Designing a nanobody against an ImmA/IrrE family metallo-endopeptidase

The target is an ImmA/IrrE family metallo-endopeptidase from Eubacteriales.

Target sequence: MSLCEVVEKDSVIAELVDLGKRKDLEIIIKPFKSRARGLMVGKTIAIRKGLSIEEMRYTLAHEMAHAYLHSDKGNTIFSEKHSEYEEQADRAAMMLLDLLEKKKALN

Starting nanobody, numbered sequentially rather than by an antibody scheme: QVQLQESGGGLVQAGGSLRLSCAASGNTISGYIVGWYRQAPGKEREFVAGIFFEDTFYADSVKGRFTISRDNAKNTVYLQMNSLKPEDTAVYYCAAENERTRISYWGQGTQVTVSS

The predicted pose of the binder on its target:
């Protein structure tokens, strides 16, 4: 299913794509050889082809959370904070999806 | 901590080819997202190509002309640049990002100049 087809079928994903465009992000759907569901390379969010609508919603929101919270970090000397960054992105993604779903319900 | 060193830049005529290398030290980058970026004078840095395990990604302006690859045994990522155009002239930077922490490490850059 293409990005255009998904956007026509799901208003939550349509809103996420619109938000990505406002952040100057490109969103693509392509087959992955790795097990990842999504990732960001430069200003491109790539989503694994073949995800369900629910998987796509979460994956896209999660990568967009990284774009807003963690993008463009320079070379730094930090202790590893893997779980903190993923937890921040997860919480932000869940809040964003909740807001978008409530917006849909009001319409 | 990761240190990155680009090499392989230089002056080349339009239509020519160059291969850039990004050699990493301090840690293996086999699990990192590695990308090439470029910046021309007076312009913002732009994404060129990226690699994560076997998945590759390209900016539209370079698709079909550039190929990114990696050699995990040498801890090195390459950018093969074919059919070069004057608009490819830029300083090319390599960056590696730990996918878990999102911390990025950048090289110093290598100049690519494509003459007409």

All structures and effects on binding described here are computed predictions, not measurements.

Does the E99R variant show enhanced affinity over the starting design?

Result: Yes, predicted affinity is enhanced. In CDR3, E99 sits near the target's E86, like charge against like. R99 instead hydrogen-bonds to the backbone of target G38 and rests against L39, while the binder's R102 gains a salt bridge with target E86. Replacing repulsion with useful contacts probably explains the gain. E99R is carried forward.

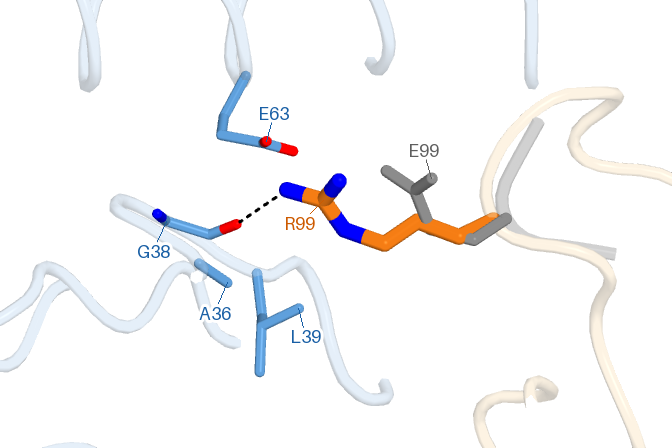
E99R near target A36, G38, L39 and E63, with the old side chain gray, the new one orange and target residues blue. In every panel, a dashed line is a polar contact in that particular model; the discussion ignores those that don't recur across predictions.

What verdict would you give F53H/R100K/S104R for binding the target?

Result: Favourable; predicted binding goes up. In CDR2, H53 settles against target S34, which F53 only grazes. In CDR3, K100 keeps a faint contact with target E86, and R104 brushes target G74 and N75, where serine has no lasting contact. The gain cannot be assigned to one mutation, and all three are kept.

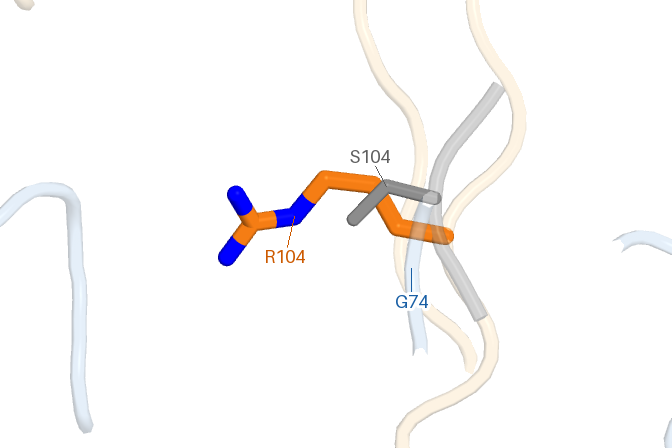
S104R beside target G74.

After the F57Y mutation, does binding to the target go down?

Result: Yes, predicted binding drops sharply. F57, in CDR2, lies against the target's K30, L39, V41 and A46. The variant cannot be placed reliably on the target, but a reasonable inference is that this largely nonpolar patch cannot accommodate the added hydroxyl. F57 stays.

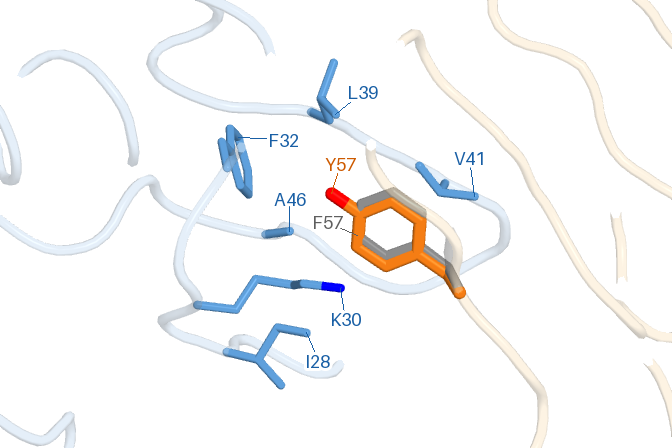
F57Y laid onto the earlier design's pose, among target K30, L39, V41 and A46.

Does I33M/F57A/R102S improve binding to the target?

Result: No, it makes predicted binding far worse, and no dependable complex emerges. Methionine replaces the CDR1 isoleucine that meets target V41, and alanine removes the ring at position 57. Serine cannot reproduce R102's salt bridges to target E63 and E86, and is probably too short for its hydrogen bond to H66. Any of these could matter, and none is kept.

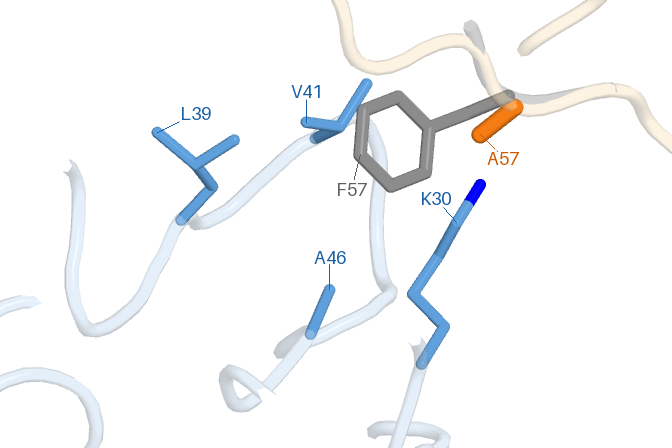
F57A laid onto the earlier design's pose, with target K30, L39, V41 and A46.

Does the F52R variant show enhanced affinity over the best design so far?

Result: No, predicted affinity is greatly diminished. F52, in CDR2, presses against target S34 and L39. The variant's binding mode is uncertain, but a flexible, charged side chain probably covers that leucine less well than an aromatic ring does. F52 stays.

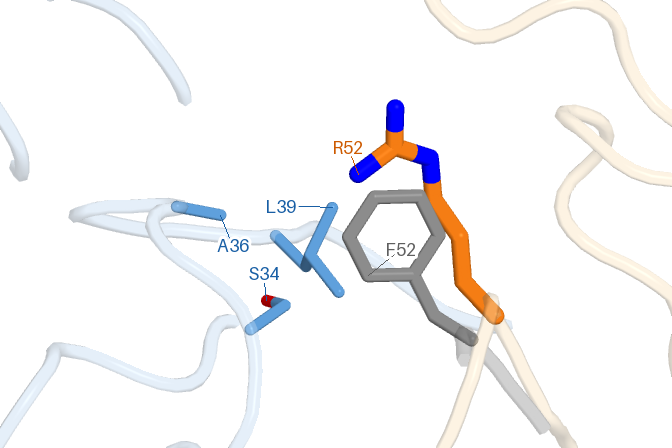
F52R near target S34, A36 and L39.

How would you judge I33P/K100R/I103S for binding the target?

Result: Unfavourable; predicted binding falls steeply, with no trustworthy placement. Beforehand, I33 leans on target V41, whereas K100 only skims target E86, and I103 target G74 and T76. Proline might distort the backbone at position 33, though its effect is not isolated. The set is dropped.

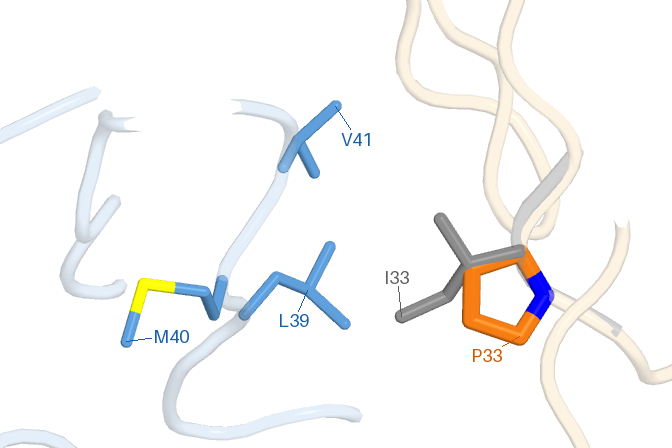
I33P laid onto the earlier design's pose, beside target L39, M40 and V41.

After the T56R/R99N/Y105D mutations, does binding go down?

Result: Yes, predicted binding goes down a long way. The hydrogen bond from the backbone of position 56 to target K30 disappears. The shorter N99 loses the bond to target G38 and hardly reaches L39. Position 105 has no stable contact either way, so the lost bonds are the likelier cause. The variant is discarded.

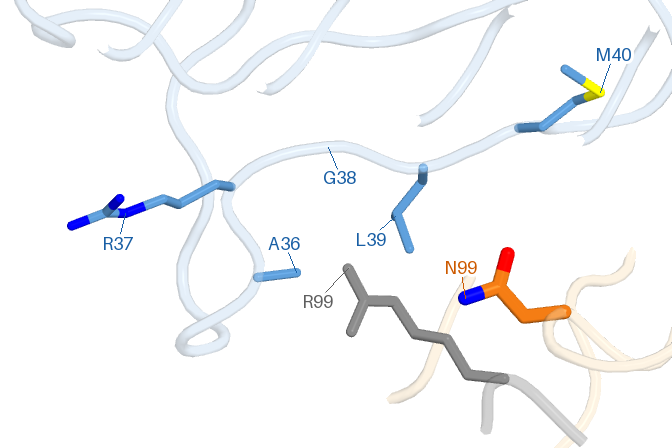
R99N alongside target A36, R37, G38, L39 and M40.

Does G50P/R99D/R102L improve binding to the target?

Result: No, predicted binding is far worse, and the complex cannot be modelled with confidence. Both arginines go: R99, which bonds to target G38, and R102, which pairs with target E63 and E86. Aspartate may also restore repulsion, and proline may strain CDR2 near target V41. These effects cannot be separated, and none of the mutations is kept.

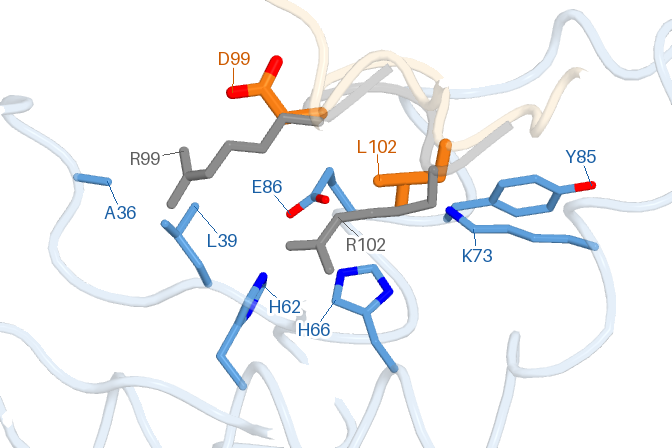
R102L and R99D laid onto the earlier design's pose, near target L39, H66, Y85 and E86.

Does the Y105L variant show enhanced affinity over the best design so far?

Result: No, predicted affinity is comparable. Neither side chain at this CDR3 position holds a steady contact with the target, which probably explains the tolerance. Y105L is not adopted.

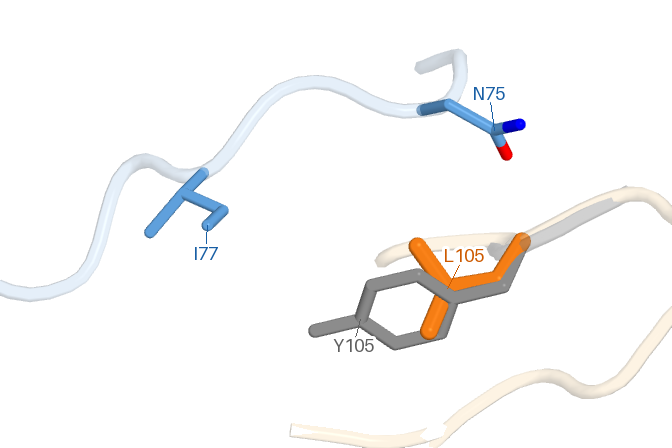
Y105L with target N75 and I77.

What verdict would you give F57Q for binding the target?

Result: Unfavourable; predicted binding drops heavily, and no reliable pose is found. Glutamine offers a polar amide to the patch around target L39, V41 and A46. Together with F57Y, this suggests that the site favors a wholly nonpolar ring. F57 stays.

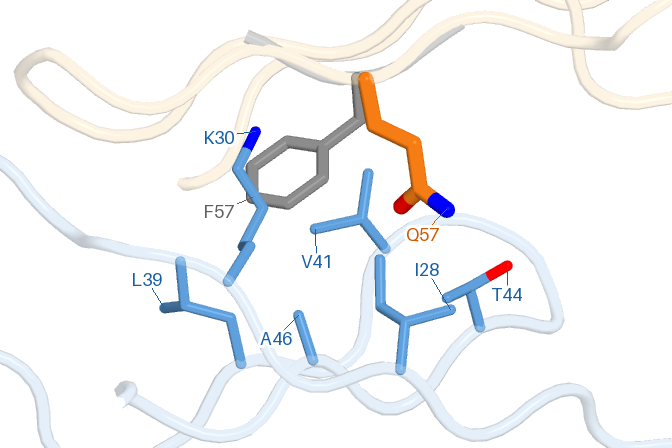
F57Q laid onto the earlier design's pose, among target K30, L39, V41 and A46.

After the F52N/R99G/R102H mutations, does binding go down?

Result: Yes, predicted binding is far lower, and the binder's placement is uncertain. The variant removes the ring that meets target S34 and L39, along with the side chain that reaches target G38. Histidine, shorter and mostly uncharged, is also unlikely to replace R102's salt bridges. Each could contribute, and the set is dropped.

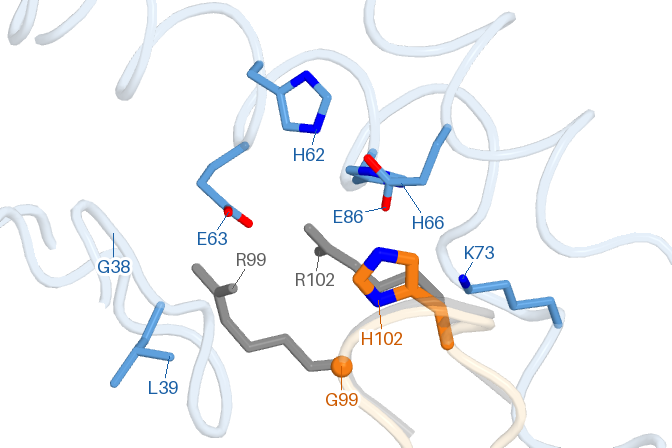
R102H and R99G laid onto the earlier design's pose, near target G38, L39, E63, H66 and E86.

Does I33H improve binding to the target?

Result: No, it makes predicted binding far worse. I33 makes a nonpolar contact with target V41. The variant has no dependable pose, but a flat, polar ring probably fits that valine less well than branched isoleucine does. I33 stays.

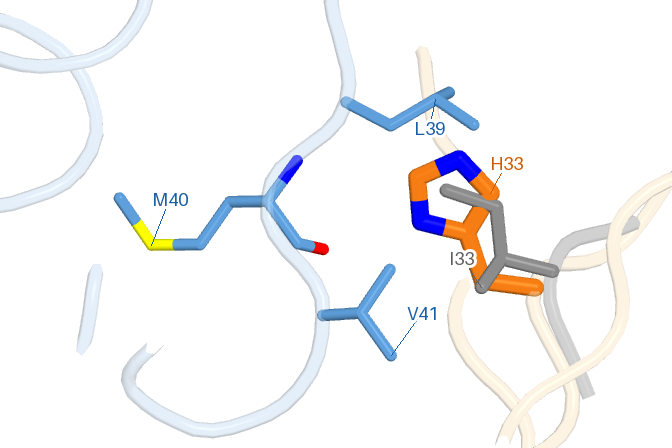
I33H beside target L39, M40 and V41.

Does the T101S/R104K/Y105F variant show enhanced affinity over the best design so far?

Result: Yes, predicted affinity is enhanced. In CDR3, S101 stays against target H82 and adds a hydrogen bond to it from the binder's backbone. K104 gives up arginine's glancing contacts with target G74 and N75, and position 105 still has no steady partner. The new bond is a plausible cause, though no mutation is tested alone. All three are carried forward.

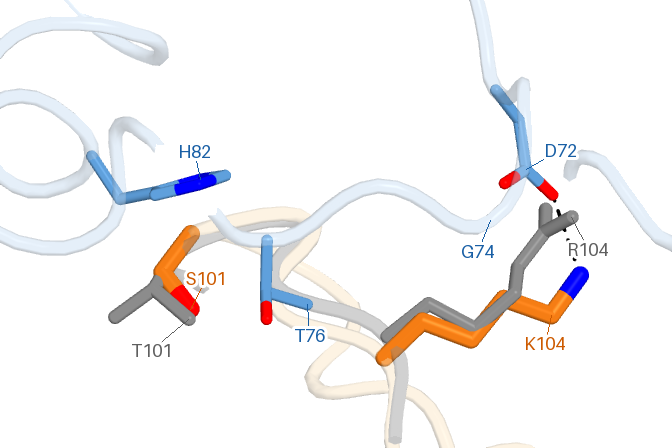
R104K and T101S near target D72, G74, T76 and H82.

What verdict would you give I29T for binding the target?

Result: Favourable; predicted binding goes up. Neither residue at this CDR1 position has a lasting target contact, so local contacts do not explain the gain. Elsewhere, the binder's D55 settles against target K33 and its I103 against target T76, while K104 forms a backbone-to-backbone hydrogen bond with T76. The effect may be indirect. I29T is kept.

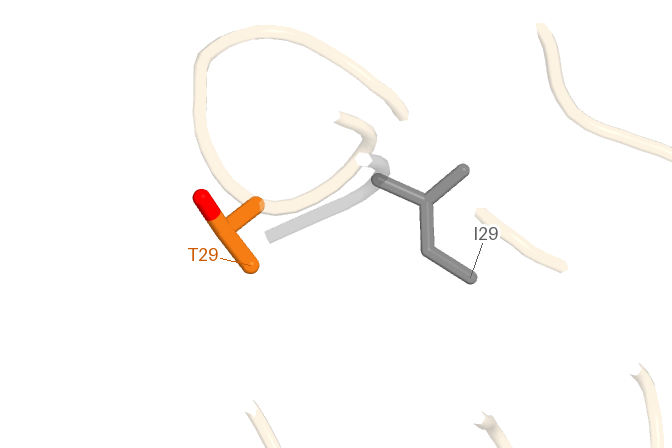
I29T, with no target residue close enough to be drawn.

After the K100L mutation, does binding go down?

Result: Yes, predicted binding falls sharply. Both side chains lie against target E86, but leucine cannot complement its negative charge. The binder's neighbouring residues suffer too: S101 loses its hydrogen bond to target H82, R102 its contact with target Y85, and I103 its contact with H82. Lysine may help hold this loop in place, and it stays.

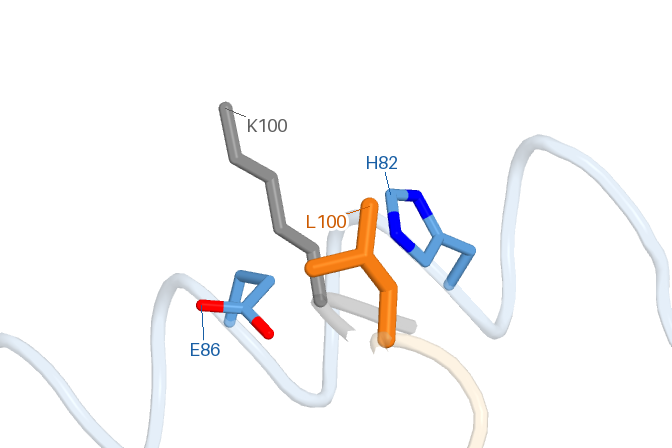
K100L near target H82 and E86.

Does I103Y improve binding to the target?

Result: No, it makes predicted binding worse. I103 rests against target T76 and H82. Tyrosine keeps T76, reaches target F78 and S79, and hydrogen-bonds to the S79 backbone. However, the backbone bonds from the binder's S101 to H82 and K104 to T76 disappear, suggesting that the larger ring displaces the loop. I103 stays.

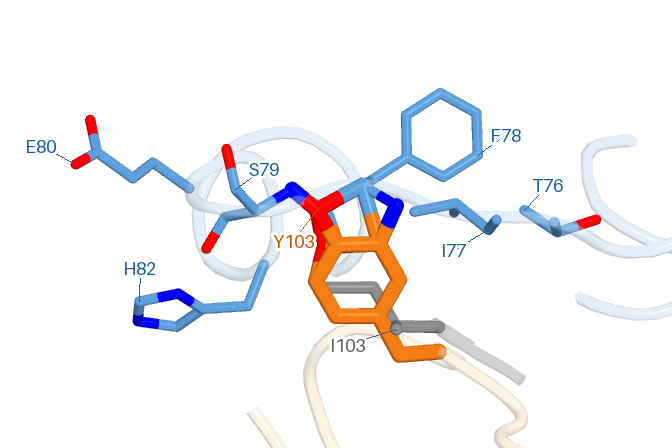
I103Y among target T76, F78, S79 and H82.

Does the K104S variant show enhanced affinity over the best design so far?

Result: No, predicted affinity is greatly diminished. The backbone at position 104 trades its hydrogen bonds with target T76 for one with target N75. R102 and I103 lose contact with target Y85 and T76 respectively, and framework W106 loses its backbone bond to N75. The lysine side chain probably influences how the surrounding backbone sits. K104 stays.

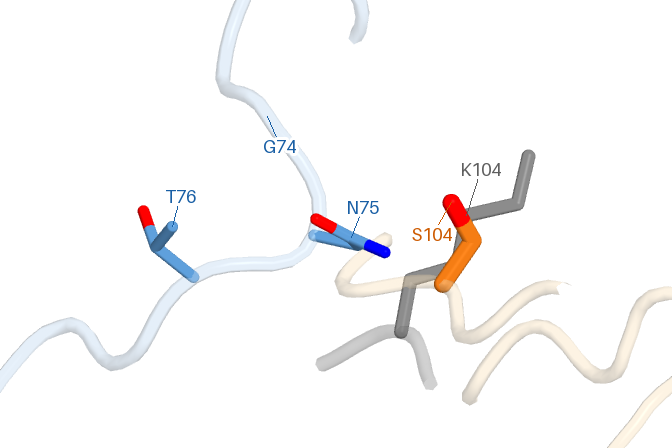
K104S beside target G74, N75 and T76.

The best design overall carries I29T/F53H/E99R/R100K/T101S/S104K/Y105F relative to the start. It is predicted to bind far better, with a confidently modelled interface.

Final sequence: QVQLQESGGGLVQAGGSLRLSCAASGNTTSGYIVGWYRQAPGKEREFVAGIFHEDTFYADSVKGRFTISRDNAKNTVYLQMNSLKPEDTAVYYCAAENRKSRIKFWGQGTQVTVSS

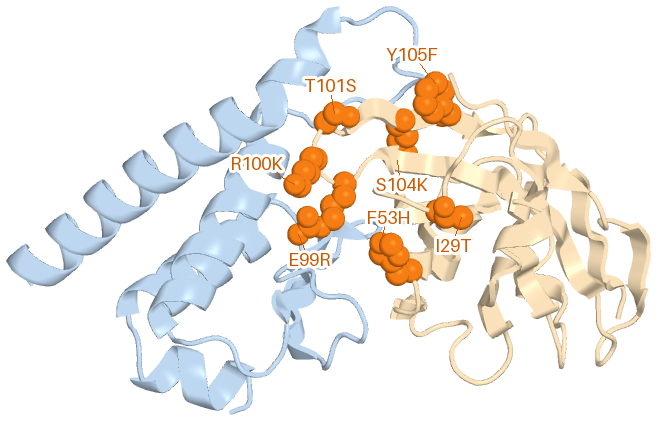
The final complex, with the target pale blue, the binder pale orange and side chains that differ from the start as orange spheres.

The predictions favor a binder that covers target L39 and V41 with nonpolar side chains: isoleucine at 33 and phenylalanine at 52 and 57. Each polar or charged replacement tried alone there, even tyrosine at 57, sharply lowers predicted binding. Nearby, the binder's D55 and T56 supply hydrogen bonds to target K30, K33 and S34.

In CDR3, they favor positive charge: arginine at 99 to reach the backbone of target G38, lysine at 100 beside target E86, and probably arginine at 102 to pair with target E63, although that position is never changed alone. Serine at 101, isoleucine at 103 and lysine at 104 accompany the backbone hydrogen bonds to target H82 and T76. Position 105 tolerates leucine, and threonine at 29 appears to help indirectly. The predictions argue against an acid at 99, leucine at 100, a bulky ring at 103 and serine at 104.